Researcher: The target is a DUF4258 domain-containing protein from Thermoproteota.

Target sequence: MVVLSPLYSLHVSKHARERMEERRVSLDEVIEALEDPVQIVYDEENDVYLALGSNEIAVVYAARGRVVEIVTVLRRQEYEALVGRLQGRRYKVVY

Starting minibinder: QSLKELILEFADELAGEDPDVIRRIRNIAEYGQKMIANDQVMLIAKLVRGLSPSGQEKFRRFLEKFREYMRAEAAAEASGGSSSAAAAQ

Predicted complex (target, then binder):
Amino acid sequence: MVVLSPLYSLHVSKHARERMEERRVSLDEVIEALEDPVQIVYDEENDVYLALGSNEIAVVYAARGRVVEIVTVLRRQEYEALVGRLQGRRYKVVY
Amino acid sequence: QSLKELILEFADELAGEDPDVIRRIRNIAEYGQKMIANDQVMLIAKLVRGLSPSGQEKFRRFLEKFREYMRAEAAAEASGGSSSAAAAQ
């Protein structure tokens, strides 16, 4: 059995909230994507993770110690276009 | 011993399992280092569900080592207050 360590804080930036409103993405859908990803890549240049959830929402976030800052959200097609163009040079596949 | 090293040692023990699963576990070690440790291990747990019973048993042993890693991190944090080598103080 795994002993779970301290919880992290989830912070949603103003930009992310605006994108969520535009794309009609709820906070619950963001949390679902983070908890059930089908792919995660790391962007070394911007020091962020991009997690594509099974719910077809992609979440861009920065991990800063115990704080997870949601930077923006994308639909699956936007995610695939971005990652497909830059994979191998800038994005590293994590998961 | 670092979490990255623990994960890579676990991946080495999985010789003979699905090579795509092994590769993904290694990627978590290599590129997931800024993630909270529990998040890294949770991703590994999801991948392990697709392995043989032998691979899943090896994961259970890895979890025992991970628990010890987490206890050591907590103890070091409590005694030193931060990243200081408390035994040297």

Modeller: All the structures and effects here come from computation, not from laboratory measurement.

Researcher: The first step is K34→R + L63→G in the binder. K34, in a loop, forms a salt bridge with the target's D47, hydrogen-bonds to its Y42 and lies against its Y49. L63, in helix 4, has no stable target contact.

Modeller: The pair is predicted to be harmless, and the starting design remains the template, the best so far. Arginine loses the hydrogen bond to Y42 but keeps the salt bridge and rests on both tyrosines, so another long, positive side chain seems acceptable.

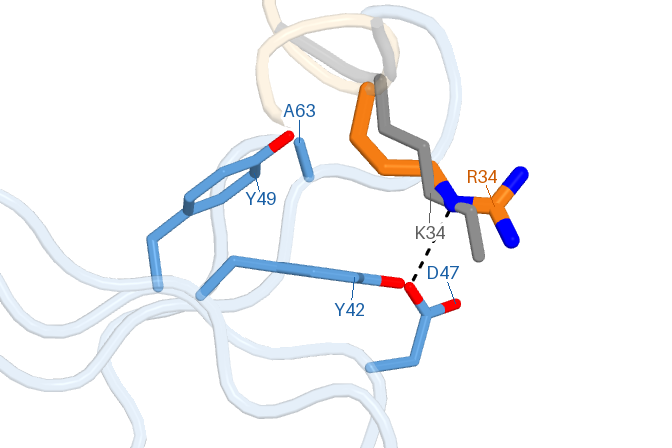
K34→R, with the old side chain in gray, the new one in orange and target residues Y42, D47, Y49 and A63 in blue. The close-ups each come from a single predicted structure, whose polar contacts are dashed; the description keeps to bonds found in a majority of the models.

Researcher: What about D39→I + E73→F + S84→E? D39, in helix 3, grazes the target's Y8; the other two have no lasting contact.

Modeller: Predicted affinity is lower. I39 finds no steady partner, F73 brushes the target's R66, and the binder's M42 now meets the target's E35. These contacts don't explain the loss.

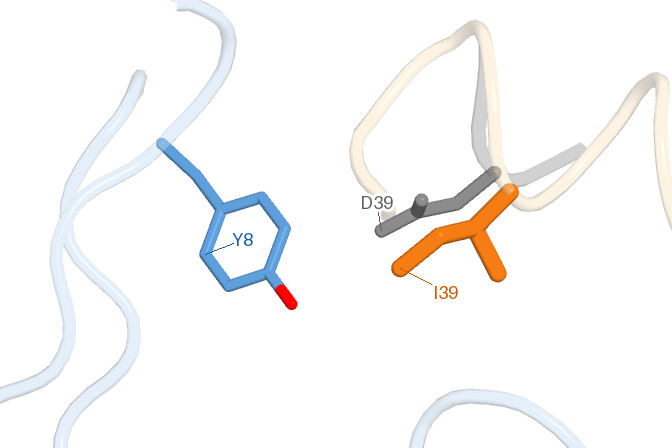
D39→I beside target residue Y8.

Researcher: Next is E9→S + N38→I. E9, in helix 1, is outside the interface, and N38, in helix 3, just reaches the target's L4 and S5.

Modeller: This scores level with the template, which stays. Neither new residue holds a contact, and the binder's K46 loses its hydrogen bond to the backbone of target E35, apparently at little cost.

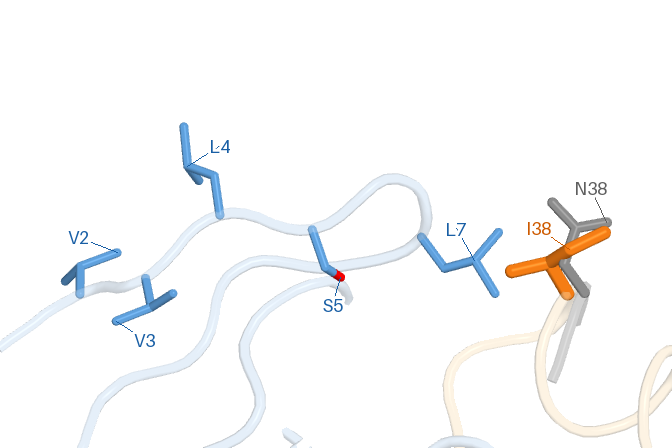
N38→I with target residues V2, V3, L4, S5 and L7.

Researcher: And K34→L + L47→I + R67→H? K34 pairs with the target's D47, L47 in helix 3 leans on its Y95, and R67 has no regular partner there.

Modeller: It is predicted to bind far worse. I47 still meets Y95, but the binder shifts, and L34 keeps only the contacts with target Y49. Leucine cannot form the salt bridge, a plausible cause, though the replacements aren't separated.

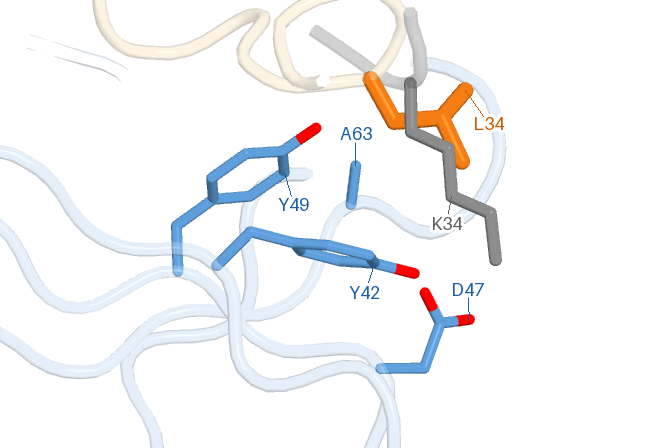
K34→L among target residues Y42, D47, Y49 and A63.

Researcher: In N27→A + L47→W, the old residues touch neighbours on a target strand: N27, from helix 2, sits on V94, and L47 on Y95. What happens?

Modeller: The predicted effect is strongly negative, and the binder cannot be placed reliably. Alanine may offer too little surface, or tryptophan too much bulk.

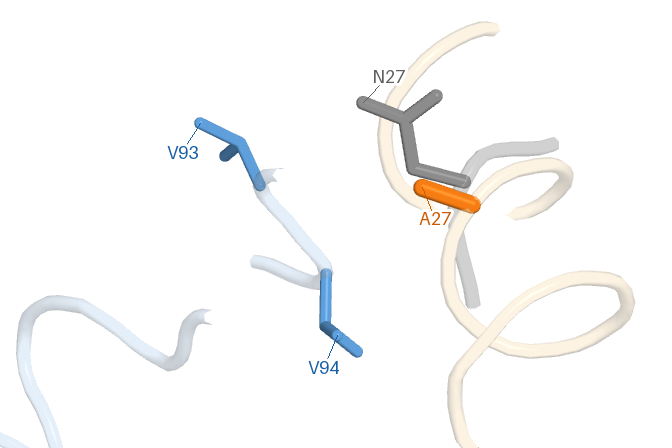
N27→A near target residues V93 and V94.

Researcher: How does N27→F + M35→Y + L63→I fare? N27 touches the target's V94, loop residue M35 nestles against its I40, Y49 and V94, and L63 is off the interface.

Modeller: It scores far below the template, with no trustworthy arrangement of the complex. Rigid aromatic rings may not fit where a small asparagine and a flexible methionine do.

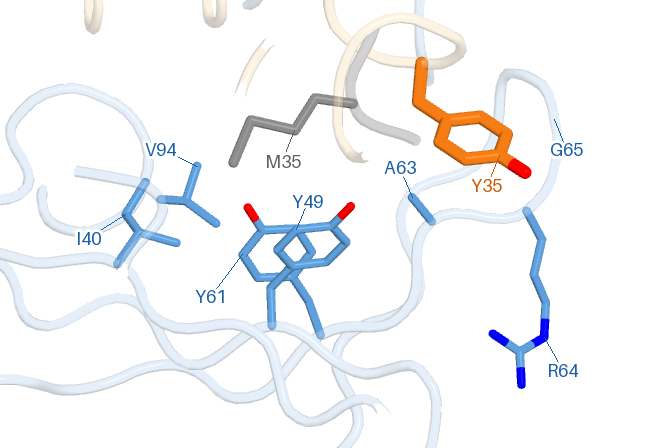
M35→Y with target residues including I40, Y49, Y61 and V94.

Researcher: Take N27→I + N38→K + K46→F. N27 rests on target V94, and N38 skims L4 and S5. K46, in helix 3, forms a salt bridge with the target's D36 and a hydrogen bond to its E35 backbone.

Modeller: Predicted affinity is much lower, and the binder's position becomes uncertain. Phenylalanine can make neither of the lysine's polar interactions, which may matter, but the other replacements could share the blame.

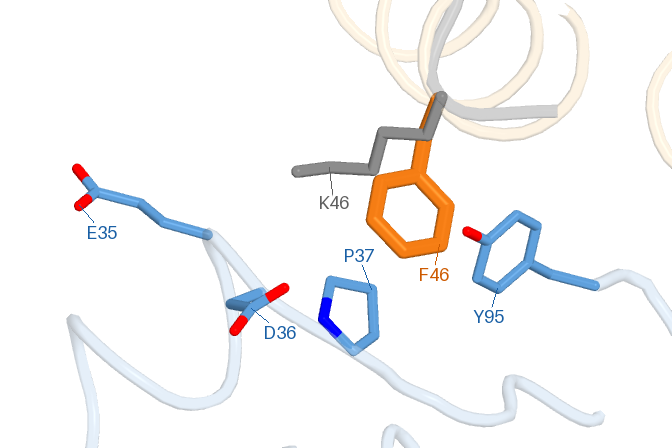
K46→F, laid onto the template's pose, with target residues E35, D36, P37 and Y95.

Researcher: L43→M + K46→T + L47→F all lie in helix 3. L43 touches the target's I40, both leucines touch its Y95, and K46 pairs with its D36. What is the result?

Modeller: The step is predicted to be harmful. M43 and F47 still reach Y95, but T46 trades the salt bridge for contact with target M1. The binder shifts, and helix 2 loses contacts with target V94, including a backbone hydrogen bond from I28. Repacking one helix may thus unseat its neighbour.

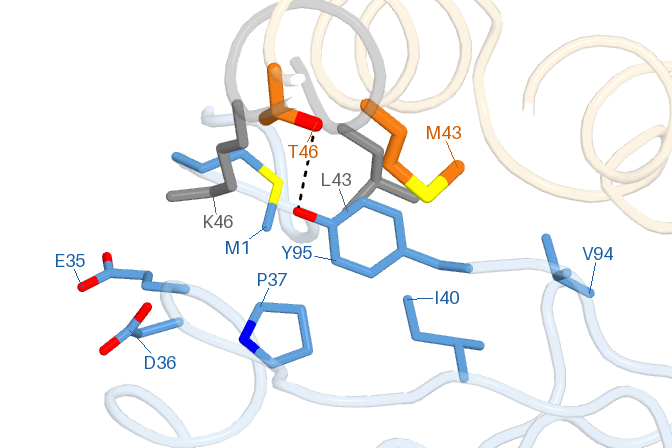
L43→M + K46→T with target residues including M1, D36, I40, V94 and Y95.

Researcher: What of K34→N + M35→Q + I36→T in the loop? The old residues' target partners include D47, Y49 and Y8, respectively.

Modeller: That variant is predicted to bind much worse and has no dependable pose. Neutral polar groups replace a charge and two hydrophobic side chains, probably a poor match for an acid flanked by aromatic rings.

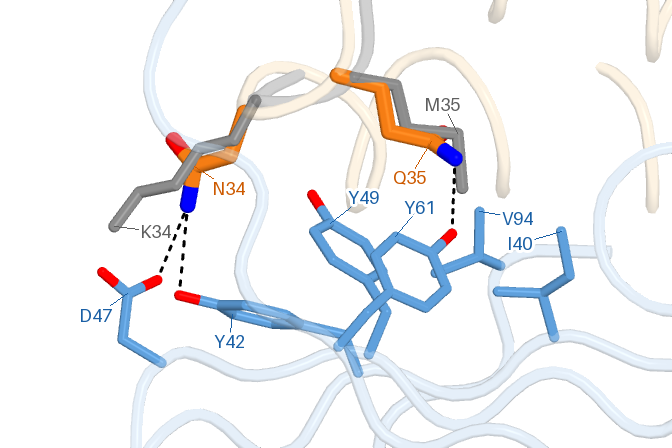
K34→N + M35→Q with target residues I40, Y42, D47, Y49, Y61 and V94.

Researcher: And K34→Y + R67→D? Again K34 bridges to the target's D47, while R67 is outside the site.

Modeller: It scores far below the template. Y34 lies against the target's Y42 and Y49, much as arginine does, but makes no salt bridge. Of the variants at 34, only the one retaining positive charge holds up, which suggests that charge matters, although each carries other replacements.

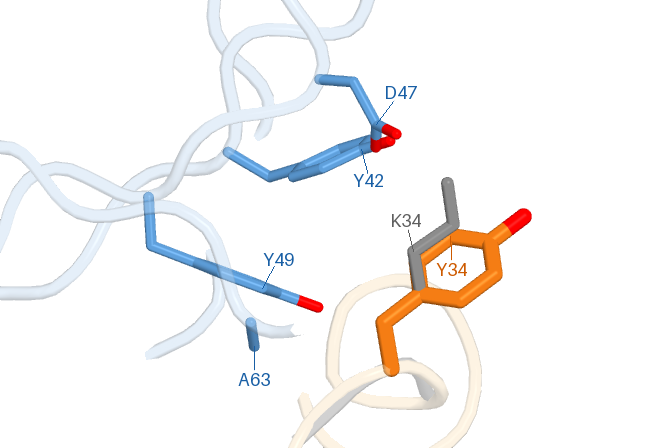
K34→Y among target residues Y42, D47, Y49 and A63.

Researcher: Next is R24→Q + I36→P + S84→E. R24, in helix 2, grazes the target's V38, V94 and Y95, I36 rests on its Y8, and S84 has no stable contact.

Modeller: Predicted affinity is much higher, and this becomes the template. P36 touches both Y8 and V68 of the target, Q24 only brushes it, and E84 stays free. The binder's M42 gains target E35, though some contacts go, including the backbone hydrogen bond from I28 to target V94. Proline restricts the backbone and may preshape the loop for this hydrophobic patch, but its contribution isn't isolated.

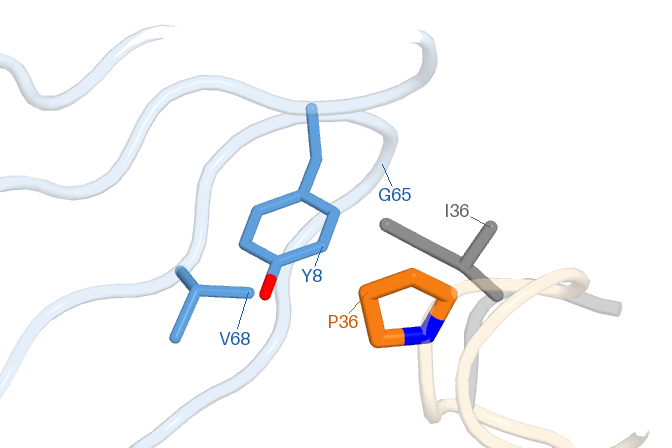
I36→P with target residues Y8, G65 and V68.

Researcher: On that template, what does M35→L + M42→K do? M35 now sits on the target's Y49, and M42, in helix 3, on its E35.

Modeller: The predicted effect is negative. L35 keeps Y49 and adds target Y61, while K42 makes no lasting contact despite a charge that could complement E35. Lost packing at 42 or leucine's branched shape at 35 could be responsible.

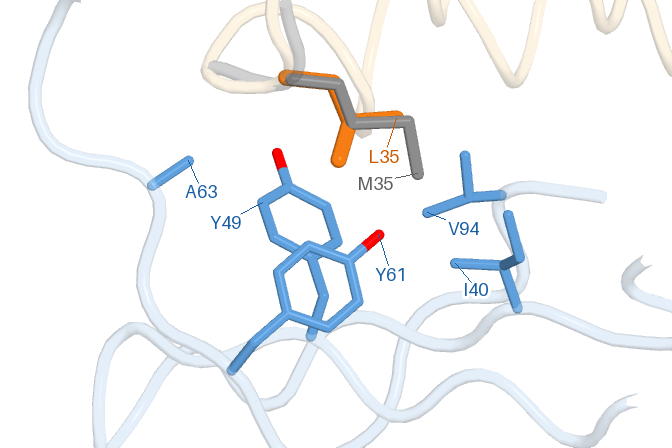
M35→L with target residues I40, Y49, Y61, A63 and V94.

Researcher: Consider N27→F + P36→V + E77→T. N27 touches the target's V94, P36 its Y8 and V68, and E77, in helix 4, forms a salt bridge with its R66.

Modeller: This is predicted to be very harmful, leaving no credible placement. Losing the proline or the charge may contribute. Every variant replacing N27 also lacks a reliable pose, hinting that asparagine suits that spot, though it is never replaced alone.

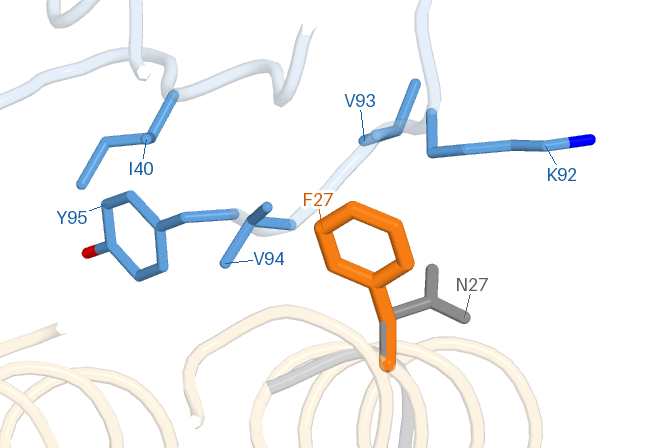
N27→F, laid onto the template's pose, with target residues I40, K92, V93, V94 and Y95.

Researcher: What about Q24→R + N38→E? Q24 skims the target's V94 and Y95, and N38 now leans on its L7.

Modeller: Predicted affinity is about the same, so the template stays. R24 makes the same light contacts, and E38 grazes the target from L4 to L7. Restoring arginine seems to cost little, which points toward P36 as the source of the earlier gain.

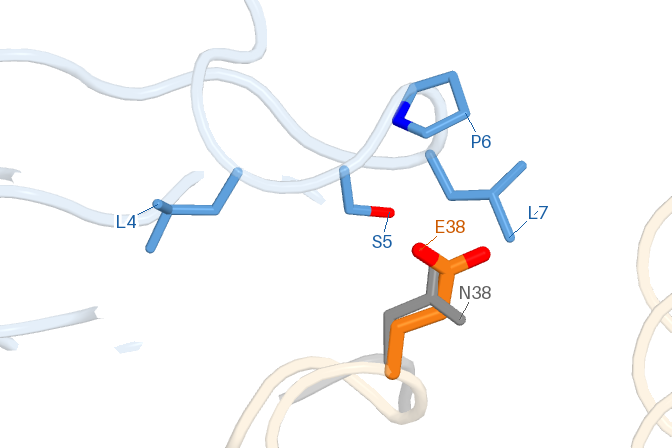
N38→E with target residues L4, S5, P6 and L7.

Researcher: And Y31→V + K46→N? Y31, in helix 2, lies along the target's K92 and makes a backbone hydrogen bond to its Y49. K46 engages its E35 and D36.

Modeller: The pair is predicted to bind far worse, with no convincing docked structure. Valine lacks the broad ring and asparagine the charge and reach, so both helices may lose a hold.

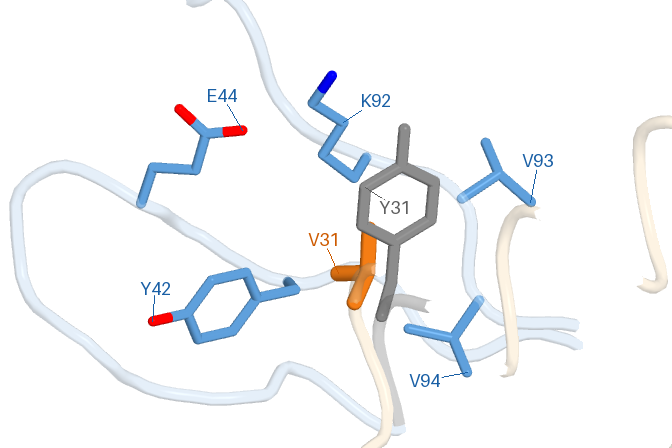
Y31→V with target residues Y42, E44, K92, V93 and V94.

Researcher: How does M35→N + P36→Y + E77→Q compare? On the target, M35 touches Y49, P36 touches Y8 and V68, and E77 pairs with R66.

Modeller: It scores far below the template despite new contacts. N35 makes a backbone hydrogen bond to Y8, and Y36 adds the target's A63 and V67. However, Q77 keeps only a hydrogen bond to R66, and the binder's K34 loses its salt bridge to target D47 and its hold on Y49. The loop probably rearranges at the expense of more valuable interactions.

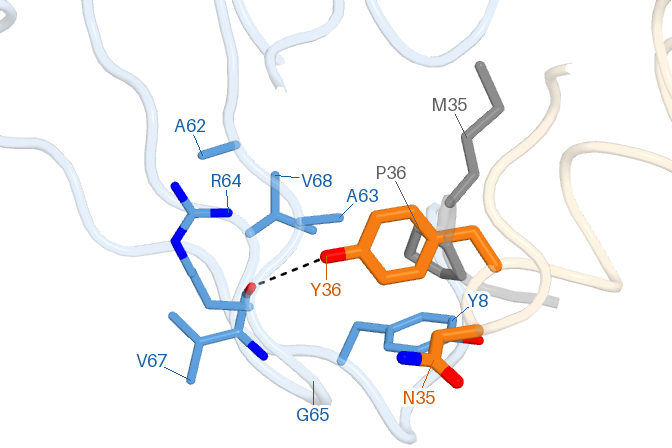
P36→Y + M35→N with target residues including Y8, A63, V67 and V68.

Researcher: Then A37→P + D39→I, early in helix 3? A37 has no steady partner, and D39 now rests on the target's Y8.

Modeller: The step is predicted to be helpful and gives a new template. I39 covers the target's L7 as well as Y8, and P37 brushes its G65. Isoleucine plausibly suits those hydrophobic side chains, and proline is often comfortable at a helix start. D39→I finds no stable contact in the second step, so its value may depend on the nearby prolines positioning it.

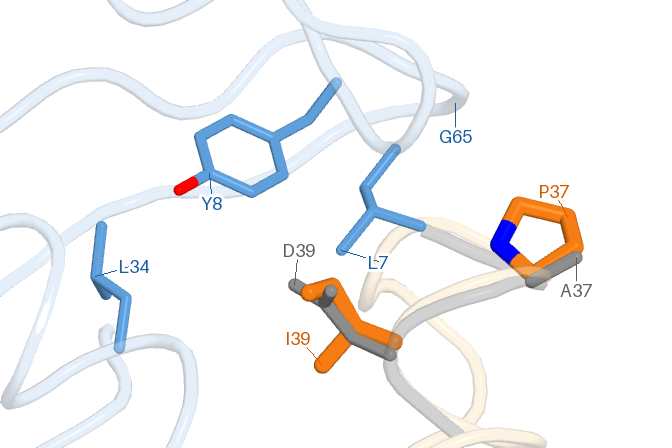
D39→I + A37→P with target residues L7, Y8, L34 and G65.

Researcher: Which design is best overall?

Modeller: The one carrying R24→Q + I36→P + A37→P + D39→I + S84→E. It is predicted to bind far better than the start, with a confidently modelled interface.

Final sequence: QSLKELILEFADELAGEDPDVIRQIRNIAEYGQKMPPNIQVMLIAKLVRGLSPSGQEKFRRFLEKFREYMRAEAAAEASGGSSEAAAAQ

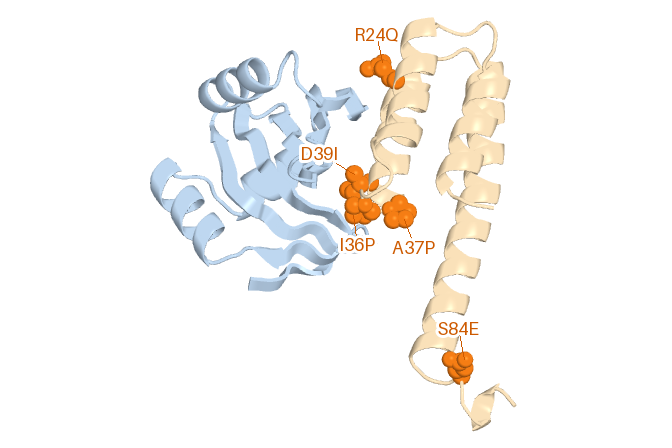
The final complex, with the target in pale blue, the binder in pale orange and side chains that differ from the start as orange spheres.

Researcher: What does this target want from a binder?

Modeller: The predictions favor a long, positive side chain at binder position 34 for target D47, and lysine at 46 for target D36. They favor prolines at 36 and 37 with isoleucine at 39, a compact hydrophobic stretch facing the target's L7, Y8 and V68. The binder's N27, I28 and aromatic Y31 cover target V94 and K92, its M35 and M42 meet target Y49 and E35, and its L43 and L47 lie on target Y95.

Since replacements come in groups, these preferences are inferences. The predictions argue against removing the charge at 34 or 46, replacing N27, shrinking Y31, or putting aromatic or polar residues at 35 and 36, even when doing so adds contacts.